Researcher: How can a small helical binder grip a surface where nonpolar side chains lie among charged and polar groups that are costly to pull away from water? The target is 7,8-dihydroneopterin aldolase from Maricaulaceae.

Target sequence: MKLEPVRPGAAPAARPAHAGERTSVRVRGLRLEAEVGVYDSERGRRQPVRIDLTAEVDASAASPSGRLAEAVNYAALAETVRQIVLSRHHDLLEDLAQLIADTLFADPRITRLNLEIDKLTALDDADSVGVTLERWR

Starting binder: LLELYLRLIPNLPEQLAEVRRRKREAEERGEGEEAREALEREEENLVQMLHILIAAYRQARRRARRARRAR

In silico complex, binder last:
Amino acid sequence: MKLEPVRPGAAPAARPAHAGERTSVRVRGLRLEAEVGVYDSERGRRQPVRIDLTAEVDASAASPSGRLAEAVNYAALAETVRQIVLSRHHDLLEDLAQLIADTLFADPRITRLNLEIDKLTALDDADSVGVTLERWR
Amino acid sequence: LLELYLRLIPNLPEQLAEVRRRKREAEERGEGEEAREALEREEENLVQMLHILIAAYRQARRRARRARRAR
């Protein structure tokens, strides 16, 4: 009786090695010049915004190889956000946040998202004002 | 919603073609491994972004169809 111990002995590689572990990828401090806001003075001009996002990833469901780089690419997340933000004027930061979250959450590998969008020059005596959105499955 | 994705998705094939053109030019000029690897990463990022946007478009289309039938 001869078995192929190399392949069957490798055990289920798809199972998480550490049950109490979570991995997130993040983009912090993404700076964009964006058209946002409802005031007439905000239309047709760009203002500095900062976007922070953290995406929790289920590596066991997201990548056949289990490698994080294949699961979620934070450069691709940042570029997706950039394209959405710069695609048009967005009246409400809340609606922009919902649009970003809807887009990214269409990827089933992402199980939780924390997103902050800040206007950096909207109040003279505040560092920033903005919205936070958190979504999970 | 759908109009955003329909605007963004067609632009990505053109961007991808440009990165691939730049990869060919870098090889023809004999540019170093660092330059070629940077272009490889840029290509991979565009491919993943395209997949993200297509998934988002399909999900948005499914939602629009359900809302139309439910109303």

Modeller: All structures and binding effects here are computed, and only experiments could confirm them. Each binder mutant is compared with the template, the best design so far.

Researcher: What happens with valine in place of Leu4 and histidine in place of Leu53?

Modeller: The mutant ranks worse. Leu4, on the binder's first helix, rests against target Ile84 and Leu99, while Leu53, on the second, grazes target Thr80 and Thr103. Both mutations may weaken nonpolar contact, but no reliable pose emerges.

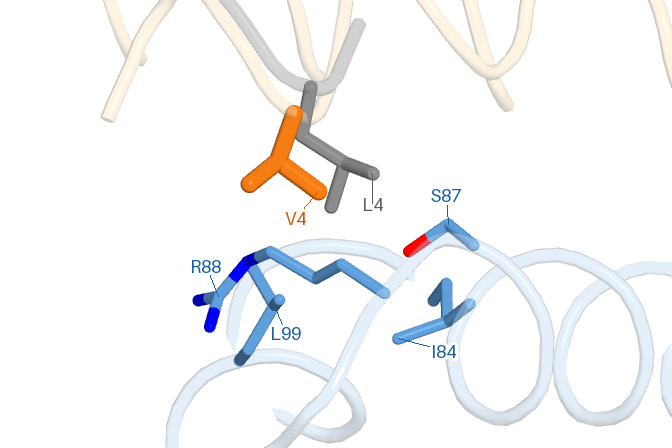
Valine in place of Leu4 near target Ile84 and Leu99, with the old side chain gray, the new orange and target residues blue. Dashes in these pictures mark polar contacts in a single prediction; a bond that most other predictions lack is treated as absent in the text.

Researcher: And lysine in place of Arg7, with glutamine in place of Met49?

Modeller: Computed binding goes down, and the placement is uncertain. Arg7 only brushes target Ser87 and Arg88, whereas Met49 covers target Glu79, Thr80 and Gln83. Polar glutamine may cover them less well, though neither mutation is isolated.

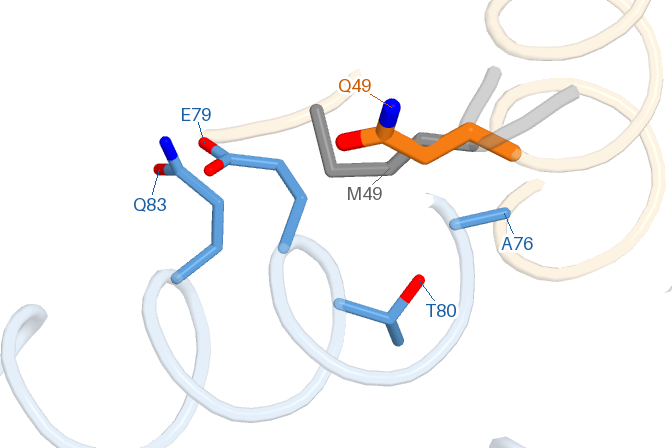
Glutamine in place of Met49, near target Glu79, Thr80 and Gln83.

Researcher: What about isoleucine in place of Ala55 and aspartate in place of Gln59?

Modeller: It ranks about the same, so the template stays. Both positions still touch target Ala106. Binder Ile52 gains contact with target Ala76, while binder Gln48 loses its hydrogen bond to the backbone of target Asn73.

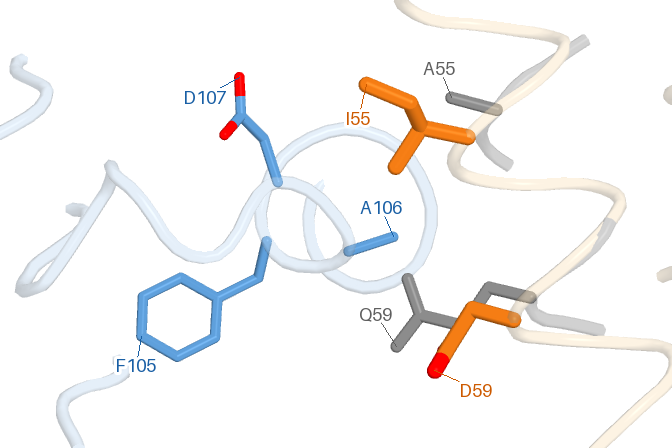
Isoleucine in place of Ala55 and aspartate in place of Gln59, near target Ala106.

Researcher: Arginine in place of Glu33, with isoleucine in place of Asn45?

Modeller: Predicted affinity is far higher, and this becomes the template. Asn45 hydrogen-bonds to target Asn73; isoleucine instead lies against target Ala75 and Glu79, and binder Glu44 takes over bonding to that asparagine. Position 33 makes no steady contact either way, so nonpolar packing at 45 is the likelier, unproven, cause.

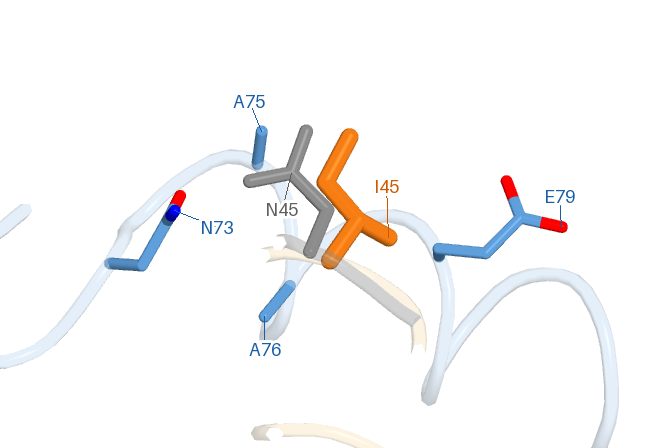
Isoleucine in place of Asn45, near target Asn73, Ala75 and Glu79.

Researcher: Glutamine in place of Leu8, serine in place of Met49 and glutamine in place of Ile52?

Modeller: This ranks far worse, with no dependable pose. In the template, Leu8 meets target Gln83, Met49 meets target Glu79 and Thr80, and Ile52 meets target Thr103. Making all three polar probably removes too much hydrophobic surface.

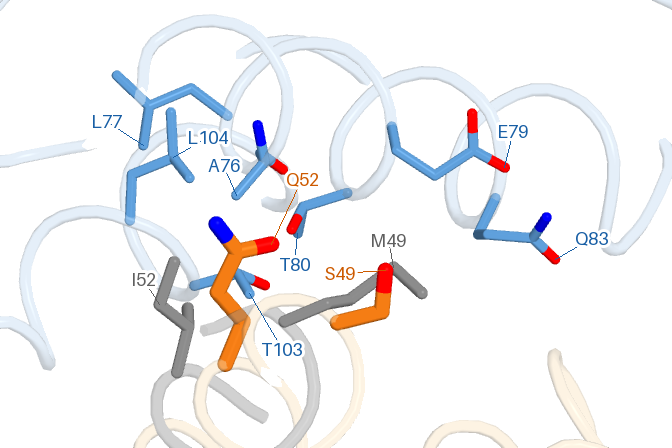
Serine in place of Met49 and glutamine in place of Ile52, overlaid on the template pose near target Thr80 and Thr103.

Researcher: How about lysine in place of Gln15 and isoleucine in place of Gln59?

Modeller: Computed binding falls sharply, leaving the pose unresolved. Gln15 has no steady partner, and Gln59 only skims target Asp102, Phe105 and Ala106, so the contacts do not explain it.

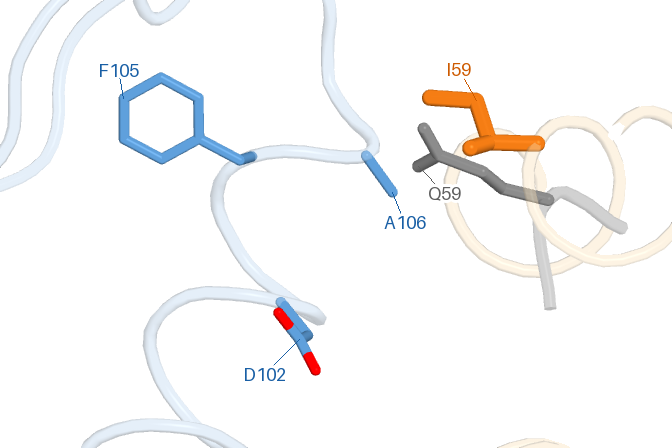
Isoleucine in place of Gln59, near target Asp102, Phe105 and Ala106.

Researcher: Glutamine in place of Arg7 and glycine in place of Ile52?

Modeller: The pair is predicted to diminish binding greatly, and no clear pose remains. Arg7 is peripheral, but glycine removes the side chain touching target Thr103 and may also loosen the binder's helix.

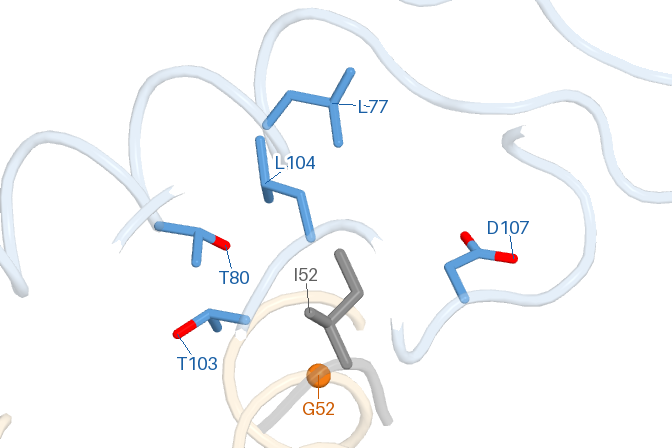
Glycine in place of Ile52, overlaid on the template pose near target Thr103.

Researcher: Glutamine in place of Ala56, plus phenylalanine in place of Gln59?

Modeller: Predicted affinity is far lower, without a trustworthy pose. Ala56 sits against target Thr103, where a longer side chain may not fit, although the ring at 59 could also contribute.

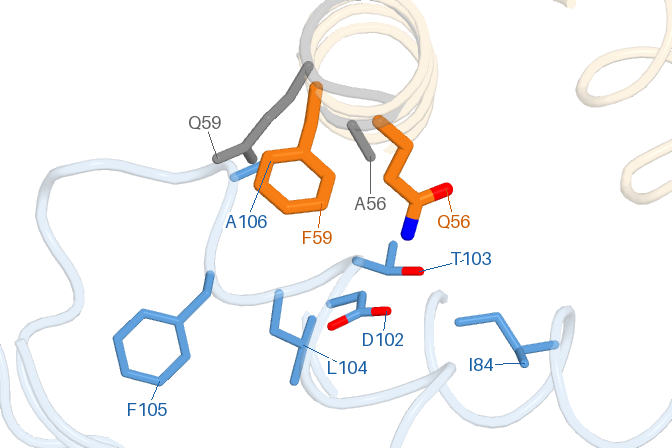
Glutamine in place of Ala56 and phenylalanine in place of Gln59, overlaid on the template pose near target Thr103 and Ala106.

Researcher: What does phenylalanine in place of His51 do?

Modeller: It ranks far worse and cannot be placed reliably. His51 has no steady target contact in this template, so the contacts offer no explanation.

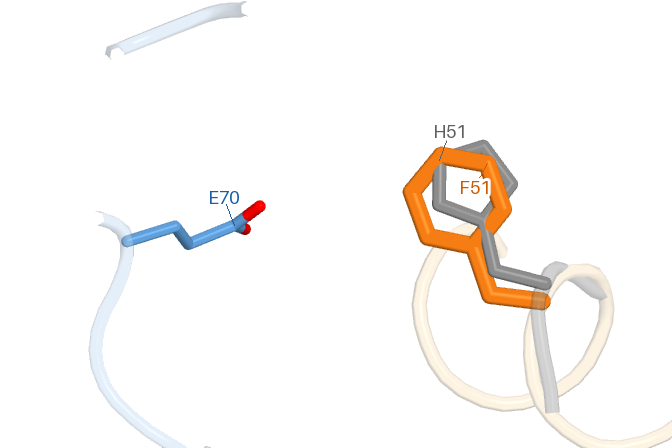
Phenylalanine in place of His51, overlaid on the template pose near target Glu70.

Researcher: And tryptophan in place of Tyr5?

Modeller: Computed binding goes down steeply, with no settled pose. Tyr5 both leans on target Thr103 and hydrogen-bonds to it. Tryptophan is bulkier and lacks the hydroxyl, so it probably cannot reproduce that fit.

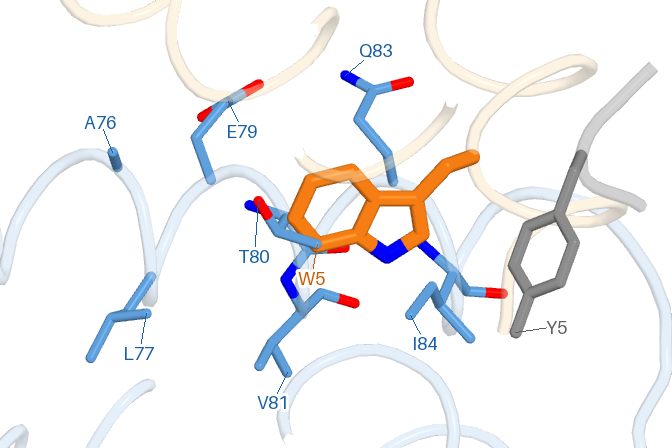
Tryptophan in place of Tyr5, overlaid on the template pose near target Thr80, Gln83 and Ile84.

Researcher: Tyrosine in place of Gln48?

Modeller: That is predicted to boost binding, and it joins the template. Gln48 hydrogen-bonds to target Glu70 and the backbone of target Ala71 and Asn73. Tyrosine instead contacts target Ala76 and Leu77 and bonds to target Asp107, apparently suiting a nonpolar patch beside a carboxylate. Binder Ile45 and Ile52 also gain contacts, though binder Glu44 loses its hydrogen bond.

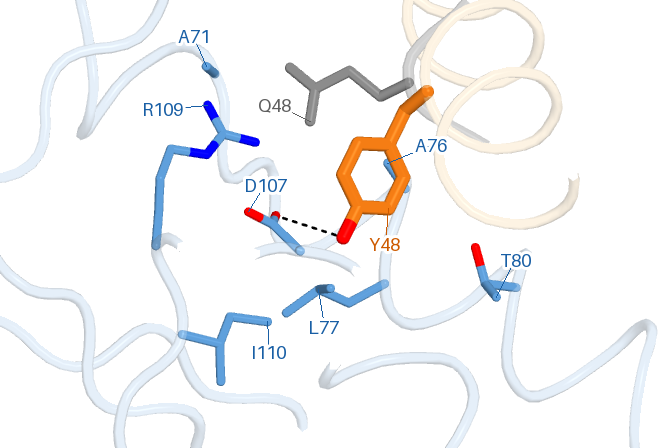
Tyrosine in place of Gln48, near target Ala76, Leu77 and Asp107.

Researcher: Glutamine in place of both Glu3 and Tyr5, with tyrosine in place of Ile45?

Modeller: The mutant ranks far worse, its placement uncertain. Glu3 has no steady contact, but the ring against target Thr103 is gone, and tyrosine may crowd target Ala75, Ala76 and Glu79 where Ile45 fits.

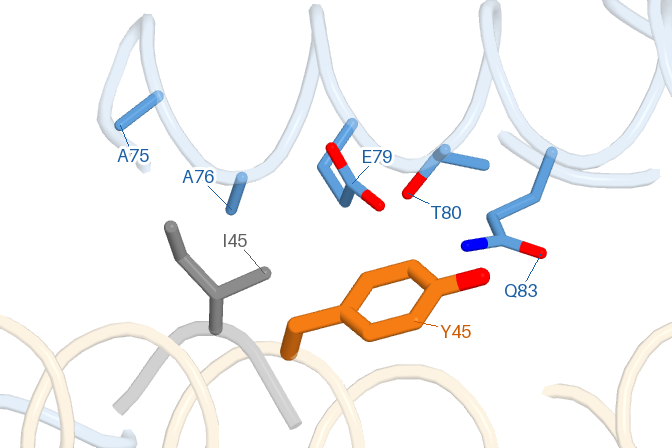
Tyrosine in place of Ile45, near target Ala75, Ala76 and Glu79.

Researcher: Tryptophan in place of Leu4 and tyrosine in place of Ile52?

Modeller: Predicted affinity is much lower, and the binder shifts. Ile52 touches target Ala106 and Asp107; tyrosine bonds to that aspartate and reaches target Ala76, Leu77, Thr80 and Leu104. However, position 4 leaves target Ile84 and Leu99 for Glu70 and Arg109, binder Tyr5 loses its hydrogen bond, and binder Ile45 loses packing. The local gains seem to cost the wider fit.

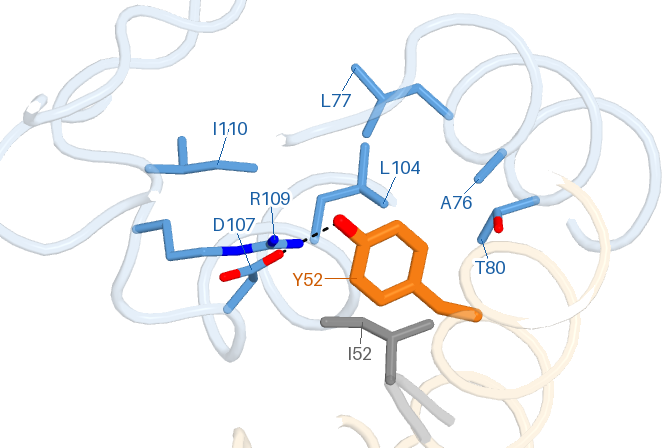
Tyrosine in place of Ile52, near target Leu77, Leu104 and Asp107.

Researcher: Methionine in place of Leu4, arginine in place of Leu8 and glycine in place of Ala55?

Modeller: Computed binding goes down. In a shifted pose, position 8 trades target Gln83 for Leu99 and a hydrogen bond to target Thr103, which binder Tyr5 releases. Met4 has no steady partner, and Gly55 still grazes target Ala106. New contacts farther along the binder apparently do not compensate.

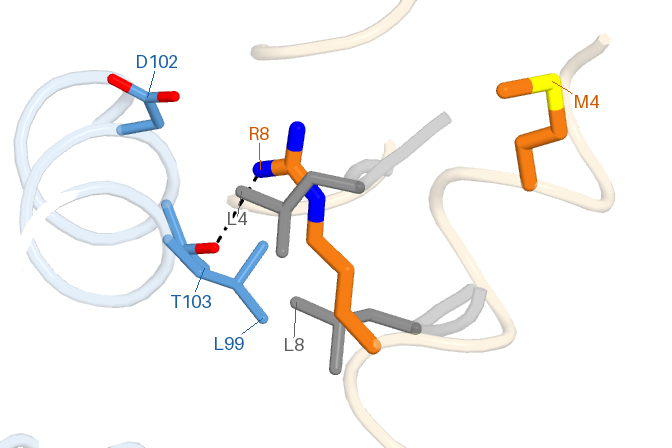
Arginine in place of Leu8 and methionine in place of Leu4, near target Leu99 and Thr103, with the old binder overlaid on the new pose.

Researcher: Histidine in place of Tyr5 and proline in place of Ala55?

Modeller: This ranks worse. Neither new residue holds a target contact, and the binder moves, pulling its Leu4 and Leu8 off their partners. Losing tyrosine's grip on target Thr103 could be responsible, as could proline distorting the helix.

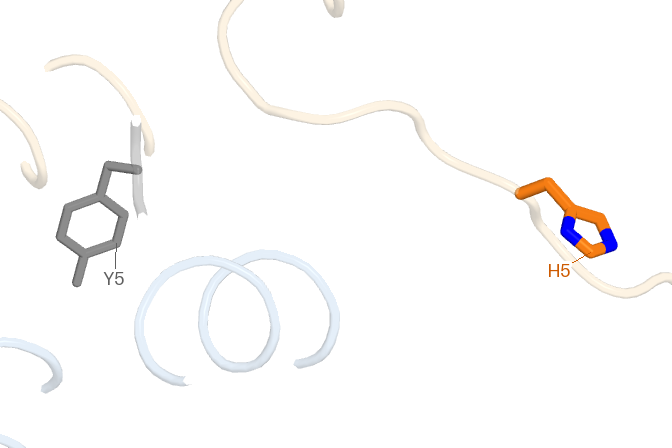
Histidine in place of Tyr5, with the old binder overlaid on the new pose and no target residue close enough to draw.

Researcher: Asparagine in place of Glu44, leucine in place of Ile52 and phenylalanine in place of Leu53?

Modeller: Computed binding goes up, and all three enter the template. Leu52 keeps target Ala106 and Asp107 and adds Thr103. Phe53 presses on target Thr80 and Thr103, where leucine hardly reaches, while position 44 just brushes target Glu70 instead of Asn73. Fuller nonpolar packing plausibly helps, but no single mutation can be credited.

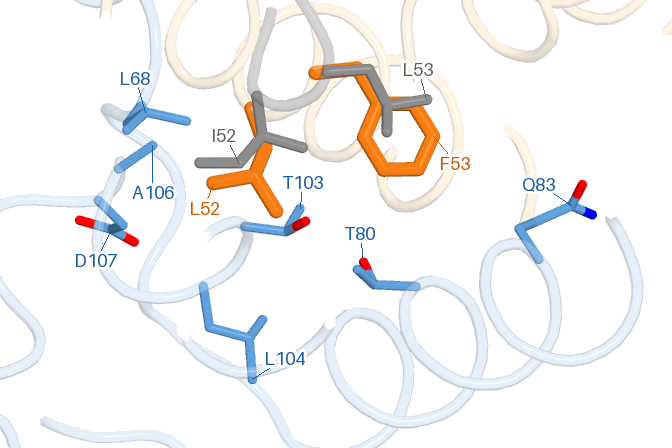
Leucine in place of Ile52 and phenylalanine in place of Leu53, near target Thr80, Thr103 and Ala106.

Researcher: What about glutamine in place of Tyr48?

Modeller: The reversal is predicted to diminish binding. Glutamine keeps contact with target Ala76 but loses target Leu68 and the hydrogen bond to target Asp107, suggesting that both ring and hydroxyl matter.

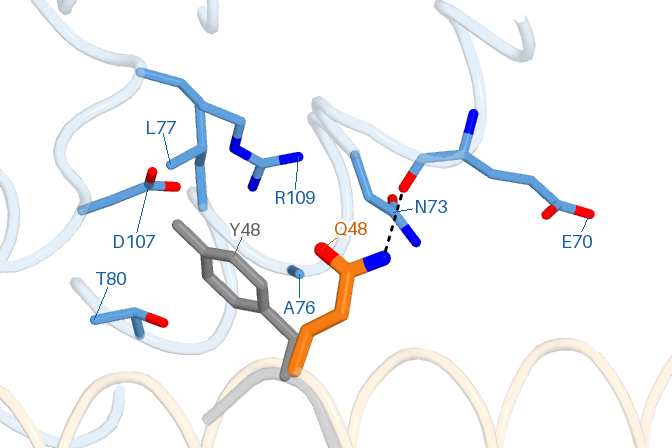
Glutamine in place of Tyr48, near target Ala76 and Asp107.

Researcher: Lysine in place of Ala55 and isoleucine in place of Gln59?

Modeller: Predicted affinity is essentially unchanged, so the template stays. Lys55 touches target Ala106 more fully than alanine does, and Ile59 keeps glutamine's contact there. Isoleucine at 59 is thus tolerated here, despite its poor showing alongside binder Lys15.

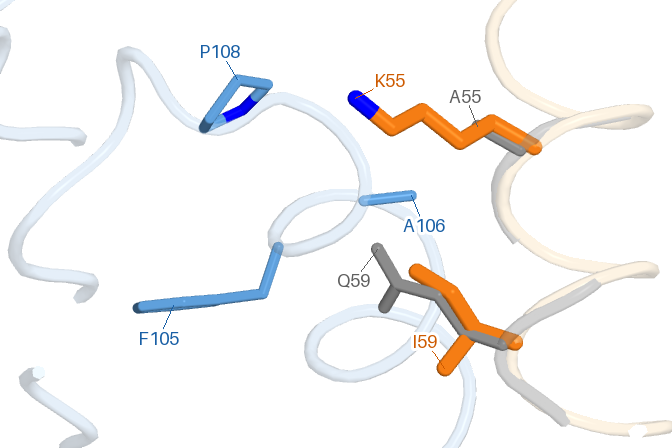
Lysine in place of Ala55 and isoleucine in place of Gln59, near target Ala106.

Researcher: Which design ranks best overall?

Modeller: The one carrying Arg33, Asn44, Ile45, Tyr48, Leu52 and Phe53. It ranks far better than the start, with a confidently predicted interface.

Its sequence: LLELYLRLIPNLPEQLAEVRRRKREAEERGEGREAREALEREENILVYMLHLFIAAYRQARRRARRARRAR

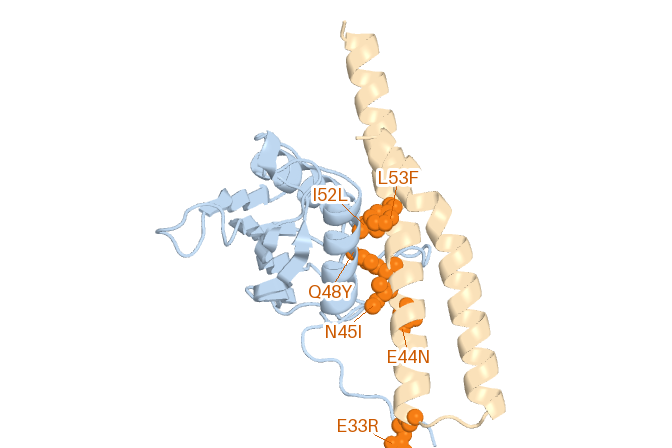
The final complex, with the target pale blue, the binder pale orange and side chains that differ from the start as orange spheres.

Researcher: So what does this target want from a binder?

Modeller: The predictions favor a mostly nonpolar face across two helices, with two hydrogen-bonding tyrosines: binder Tyr5 to target Thr103, and binder Tyr48 to target Asp107. On the first helix, they favor leucines at 4 and 8, against target Ile84, Leu99 and Gln83. On the second, they favor Ile45 over target Ala75 and Ala76, then hydrophobic Met49, Leu52 and Phe53 and small Ala56 around target Thr80 and Thr103. Binder His51, which in the final complex bonds to the backbone of target Arg67, is worth keeping, while positions 55 and 59 allow some variety.

They disfavor polar replacements in the nonpolar face, glycine or proline in the second helix, tryptophan at 4 or 5, and phenylalanine at 51. Most of these warnings come from combined mutations, so the cost of each alone remains an inference.